Substitutions in a minibinder against MshE

The binder covers a surface of MSHA biogenesis protein MshE, from Gammaproteobacteria, made up of a helix, the adjoining strands and nearby loops. Nonpolar side chains there are interspersed with charged ones. The target sequence may represent a single domain, and the binder is a helical protein of 94 residues.

Target sequence: MKASDIHIEPDDTVVRIRQRVDGVLQEHVMKEKRITSALVLRLKLMSGLDISEKRIPQDGRFSVRVANHDIDIRLSTLPTQFGESVVMRLLDQSAAAIVLTTRACLKKCLLVSAI

Starting binder: SEEEEEEEEEEEFDEELINQLKKKLPELYAELKKEGLREILRIAATAVRFFLYVAKGPGGGDFDAIVEKFSPKQQKIIRENAPFFKALLEQIVQ

All structures are computed, and each effect reflects a prediction model's assessment of the interface rather than a measurement. Every candidate is made from, and compared with, the parent sequence, meaning the best design up to that point. Substitutions always refer to the binder.

1. Y53Q is predicted to be severely damaging. In the parent sequence, this helix 3 tyrosine lies against target V66 and A67. The candidate cannot be placed reliably on the target, so its contacts are unknown. A plausible inference is that this nonpolar patch needs a broad ring, which flexible, polar glutamine cannot replace.

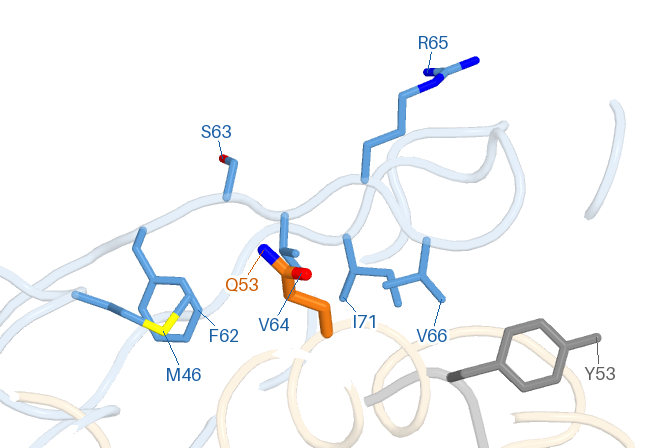
Y53Q laid onto the earlier design's pose near target V64, R65 and V66, with the old side chain gray, the new one orange and target residues blue. In every panel, a dashed line is a polar contact in that particular model; the text goes by what most predictions agree on, which may be fewer bonds.

2. With F13E, predicted affinity falls. The helix 1 phenylalanine covers target R42, L45 and M46, whereas glutamate makes only a salt bridge to that arginine. Binder R49 also loses its hydrogen bond to the target backbone. The new charge pair apparently does not repay the loss of hydrophobic cover.

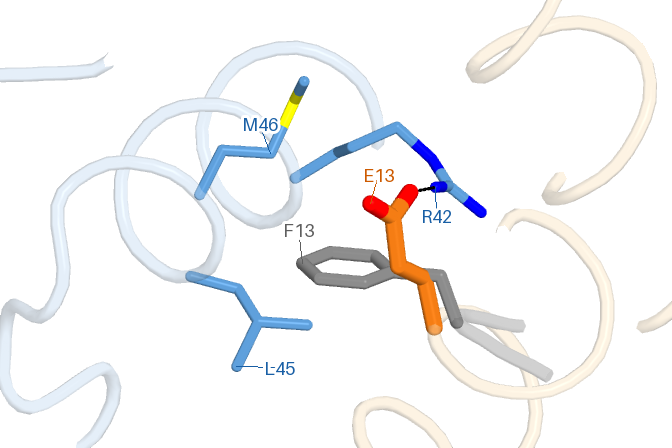
F13E with target R42, L45 and M46.

3. K56T is predicted to be tolerated, with little change. The helix 3 lysine rests against target I71 and L90 and has a backbone hydrogen bond to target H69. Threonine keeps only the I71 contact, which suggests that the others contribute little. The parent sequence is retained.

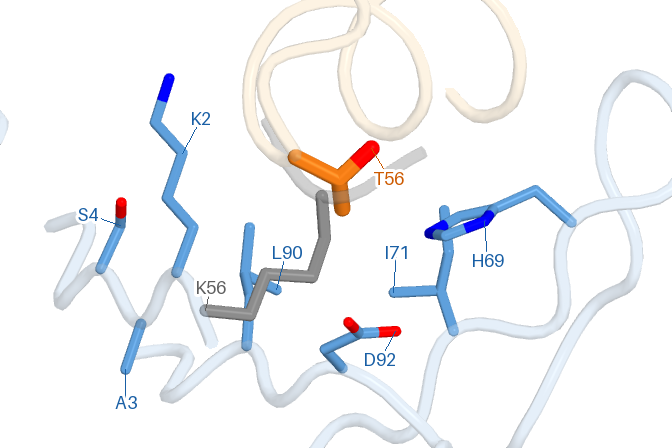
K56T with target H69, I71 and L90.

4. Predicted binding is improved by F13L. Leucine stays against target R42 and L45 but gives up M46, while binder E16 gains contact with target L45 and binder F51 with target I17. Unlike glutamate, leucine keeps the site nonpolar, and it may fit the target helix more easily than the larger ring. This candidate becomes the parent sequence.

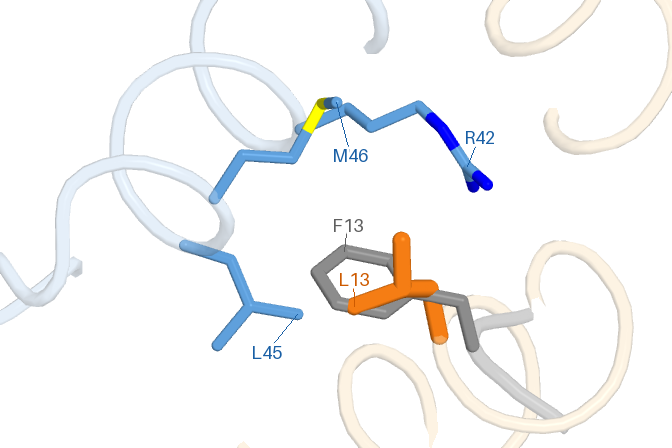
F13L with target R42, L45 and M46.

5. The predicted effect of G57H is negative. The glycine, in the loop after helix 3, has no lasting contact with the target. Histidine touches and hydrogen bonds to target H69, but binder V48 loses target R42 and binder F51 loses target I17. Glycine permits backbone angles that other residues resist, so replacing it may disturb the neighbouring helix.

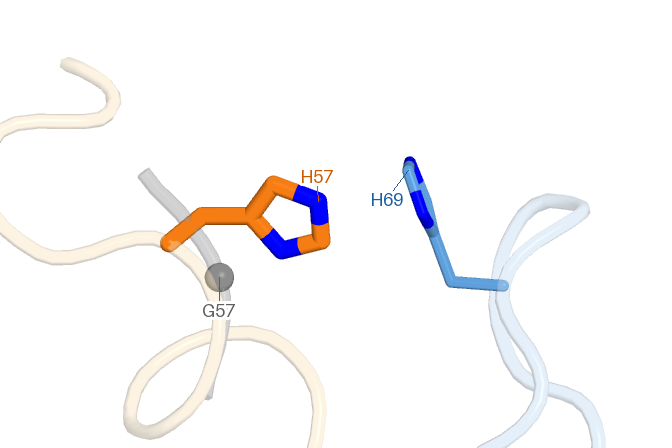
G57H with target H69.

6. A44T reduces predicted binding. Threonine in helix 3 keeps alanine's contacts with target A38 and L39 and adds a hydrogen bond to target R42. Farther along, binder L52 loses target F62. The local contacts look favorable and do not explain the decline.

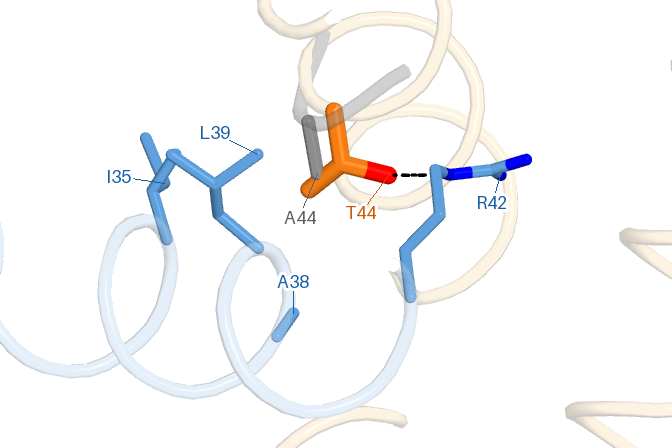
A44T with target A38, L39 and R42.

7. A45S is predicted to be damaging. Both alanine and serine sit against target R42 from helix 3, and the contacts offer no explanation. Serine's weaker preference for helices, or the cost of sheltering an unpaired hydroxyl, could be responsible.

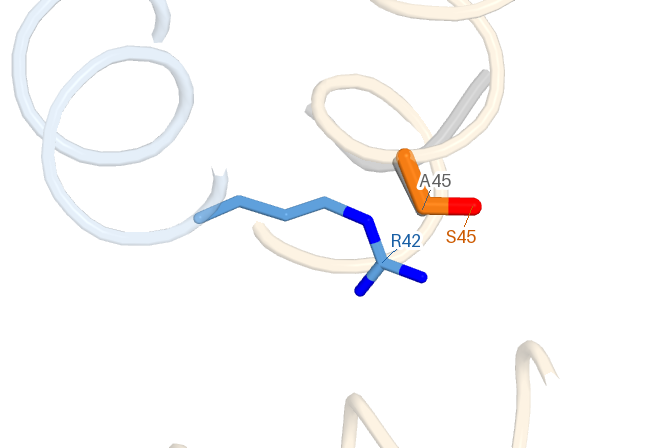
A45S with target R42.

8. When E10Y, L28N and Q91M are combined, predicted affinity falls. Positions 10 in helix 1 and 28 in helix 2 only graze the target, before and after. In helix 5, methionine keeps glutamine's contacts with target I17 and H28 and makes backbone hydrogen bonds to target Q19 and H28. Binder F51 and L52 lose nonpolar contacts, but the decline cannot be assigned to any one substitution.

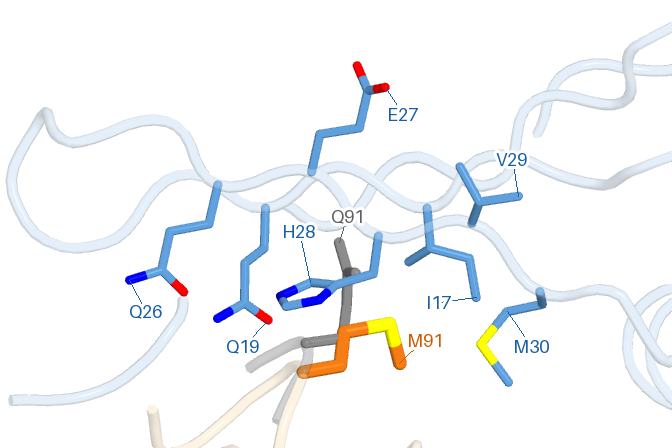
Q91M with target I17, Q19 and H28.

9. L88F is predicted to be advantageous. The helix 5 leucine touches target M30, while phenylalanine reaches target I17 and forms a backbone hydrogen bond to target H28. Binder A87, Q91 and I92 also gain hydrogen bonds along target Q26 to H28. The larger ring may seat this end of the binder better against the target strands. L88F joins F13L in the parent sequence.

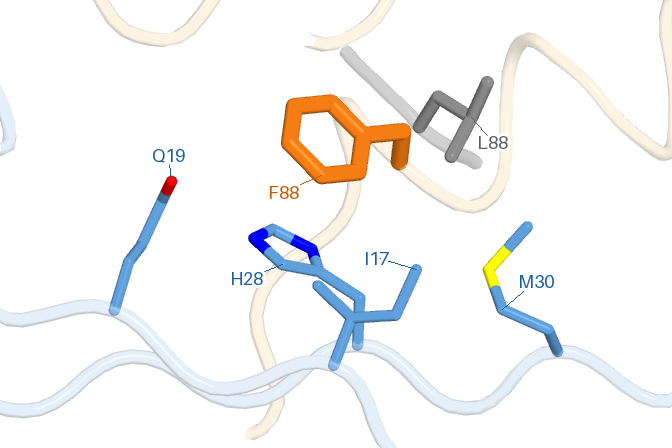
L88F with target I17, H28 and M30.

10. R49S leaves predicted binding essentially unchanged. The helix 3 arginine hydrogen bonds to the backbone of target R65. Serine makes no lasting contact, and binder Y53 loses target A67. The bond seems dispensable, perhaps because water can satisfy the same groups. The substitution is not carried forward.

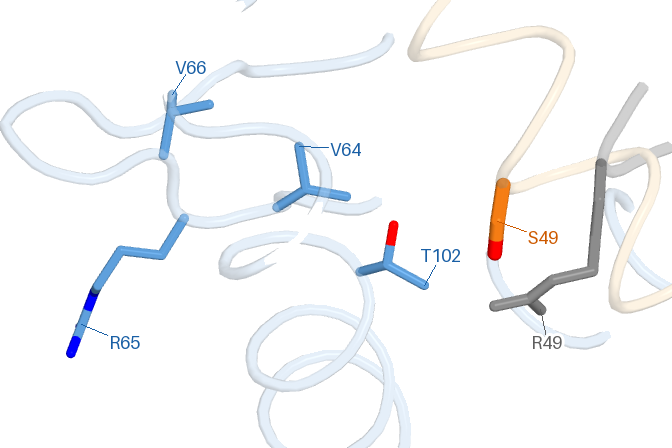
R49S with target V64, R65 and V66.

11. V54W, A55D and G57A together have a negative predicted effect. At the end of helix 3, tryptophan brushes target Q19, Q26 and H28, where valine has no steady contact. Aspartate trades alanine's backbone bond with target A3 for a hydrogen bond to target S4 and contact with target L90. At position 57, a faint contact with target K2 disappears. A charge beside leucine or the loss of glycine could be costly, but this candidate does not separate them.

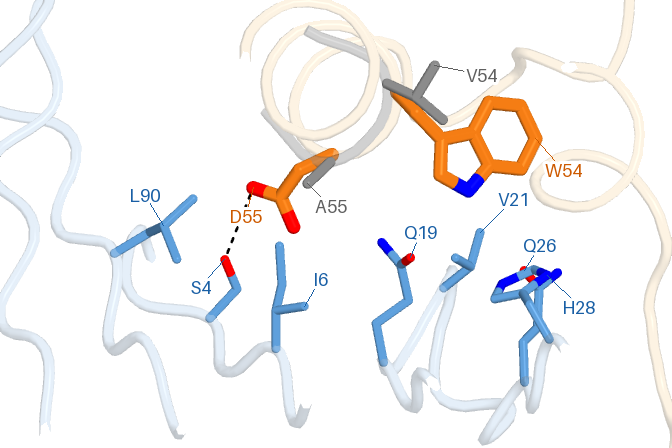
A55D and V54W with target S4, Q19, Q26, H28 and L90.

12. With L21E, L28V and Q91Y, predicted affinity falls sharply. In the parent sequence, L21 lightly touches target L41 and I51, L28 lightly touches target L41 and K54, and Q91 hydrogen bonds to target Q26. No dependable binding arrangement emerges for the candidate. A charge near nonpolar residues and a bulky ring at 91 are both possible causes, and neither is tested alone.

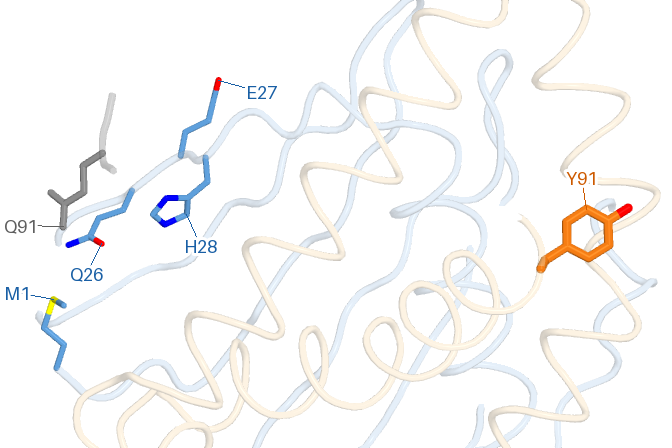
Q91Y laid onto the earlier design's pose near target Q26, E27 and H28.

13. K56Q is predicted to be tolerated, without a gain. Glutamine lies against target I71 and L90 just as lysine does. Together with K56T, this suggests that the site uses the side chain's carbon atoms and has no need of a positive charge. The parent sequence keeps lysine.

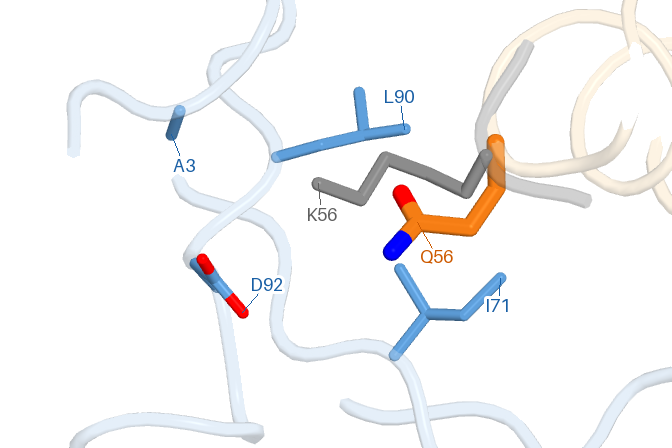
K56Q with target I71 and L90.

14. E35L greatly reduces predicted binding. The helix 2 glutamate forms a salt bridge with target R34, and leucine still touches that arginine but cannot pair with its charge. Binder L17, L25 and A44 also lose contacts, with target L41, K54 and L39 respectively. The salt bridge probably helps hold the binder in register along the target helix.

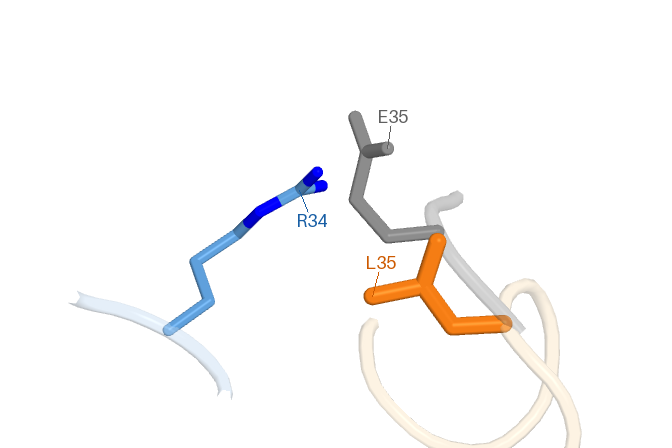
E35L with target R34.

15. The predicted effect of L21I is neutral. In helix 1, leucine's glancing contacts with target L41 and I51 give way to firmer contact between isoleucine and target L41. Either hydrophobic shape seems to serve at this edge of the interface, and the parent sequence stays as it is.

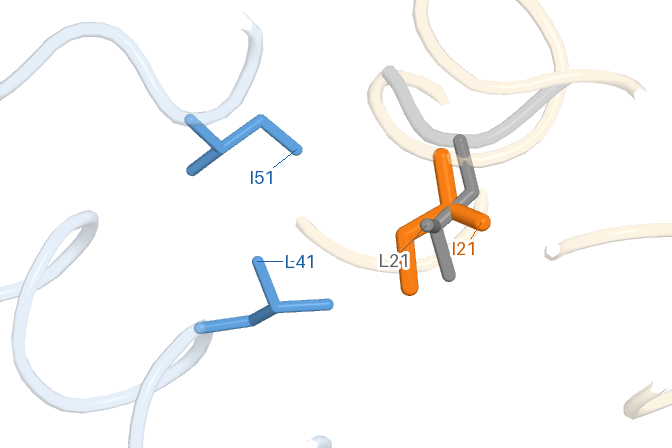
L21I with target L41 and I51.

16. L17F is predicted to be damaging. The helix 1 leucine meets target L41 and L45, and phenylalanine adds target R42. However, binder L25 loses target K54, and binder A87 loses its backbone bond to target H28. The ring may be too bulky here, shifting the binder enough to affect distant contacts.

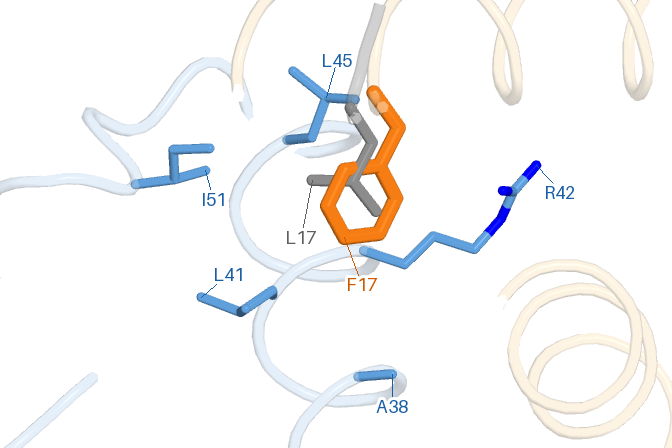
L17F with target L41, R42 and L45.

17. Q91L lowers predicted affinity. Leucine gives up glutamine's hydrogen bond to target Q26 and spreads across target I17, Q26, E27 and H28. Backbone hydrogen bonds from binder F88, E90 and I92 to that strand disappear. Wider contact is not sufficient here, possibly because leucine's shape fits the strand poorly.

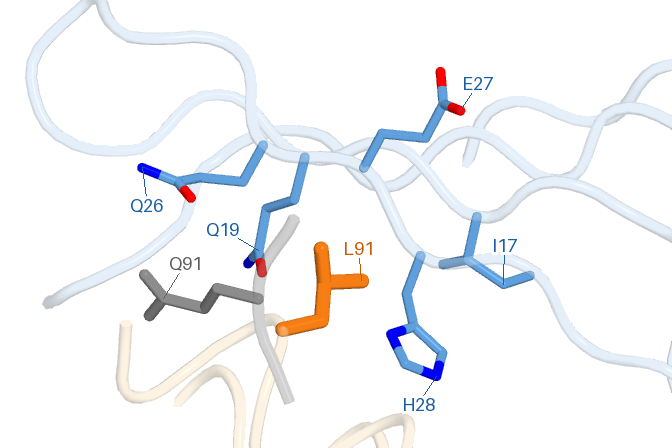
Q91L with target I17, Q26, E27 and H28, the old binder laid onto the new pose.

18. With A44T, F51I and Q91V together, predicted binding is improved. Threonine again adds a hydrogen bond to target R42, although binder R42 now lies near that like charge. Isoleucine in helix 3 loses phenylalanine's contact with target I17 and only skims target I6 and L39. Valine drops the hydrogen bond to target Q26 and nestles against target I17 to Q19 and Q26 to H28. Its compact, branched shape may suit these strands, perhaps using room freed at position 51. No single substitution can be credited, and A44T alone is unfavorable in an earlier parent sequence. All three are carried forward.

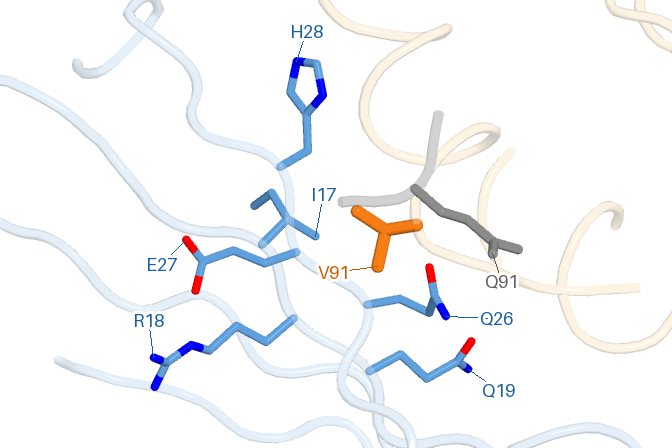
Q91V with target I17, R18, Q19, Q26, E27 and H28, the old binder laid onto the new pose.

19. Predicted binding is unchanged by I43M. Both side chains contact target I35 from helix 3, suggesting that the site accepts more than one hydrophobic shape. Binder V93 loses its contacts with target Q19 and V21 at no evident net cost. The parent sequence is retained.

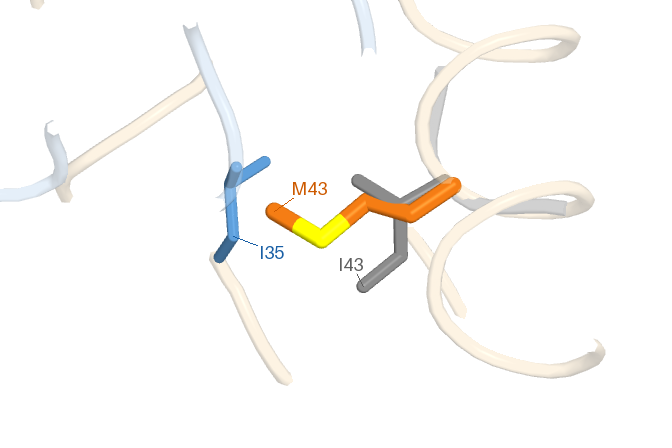
I43M with target I35.

The best design overall is candidate 18, which carries F13L, A44T, F51I, L88F and Q91V. Its interface is modelled with confidence, and its predicted binding is much improved over the start.

Final binder: SEEEEEEEEEEELDEELINQLKKKLPELYAELKKEGLREILRITATAVRFILYVAKGPGGGDFDAIVEKFSPKQQKIIRENAPFFKAFLEVIVQ

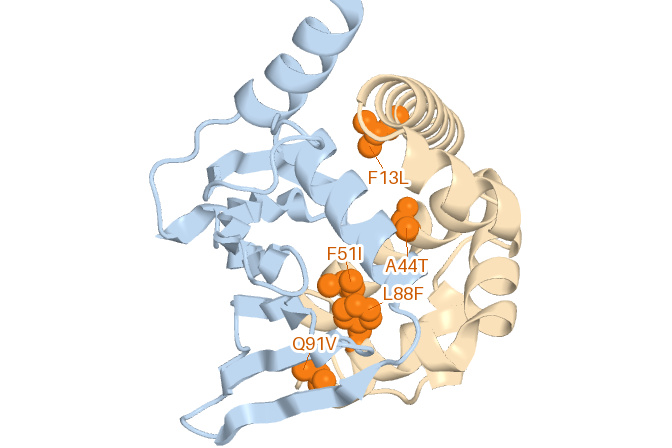
The final complex, with the target pale blue, the binder pale orange and side chains that differ from the start as orange spheres.

Along the target helix, the predictions favor leucine at binder positions 13 and 17, covering target L41, R42 and L45, with alanine at 45 and glutamate at 35 to pair with target R34. On the strands and the adjoining loop, they favor tyrosine at 53 against target V66 and A67, and phenylalanine at 88 against target I17 and M30. T44, I51 and V91 are supported only as a set. Binder positions 49 and 56 can do without their positive charges, and 21 and 43 each accept another hydrophobic residue.

The predictions argue most strongly against replacing binder Y53 with glutamine or removing the charge of binder E35. They also disfavor an acid at 13, a ring at 17, serine at 45, histidine in place of G57 and leucine alone at 91. An extra hydrogen bond or a wider contact is not enough by itself, and the modelled gains appear to depend on side chains whose size and shape fit the surface.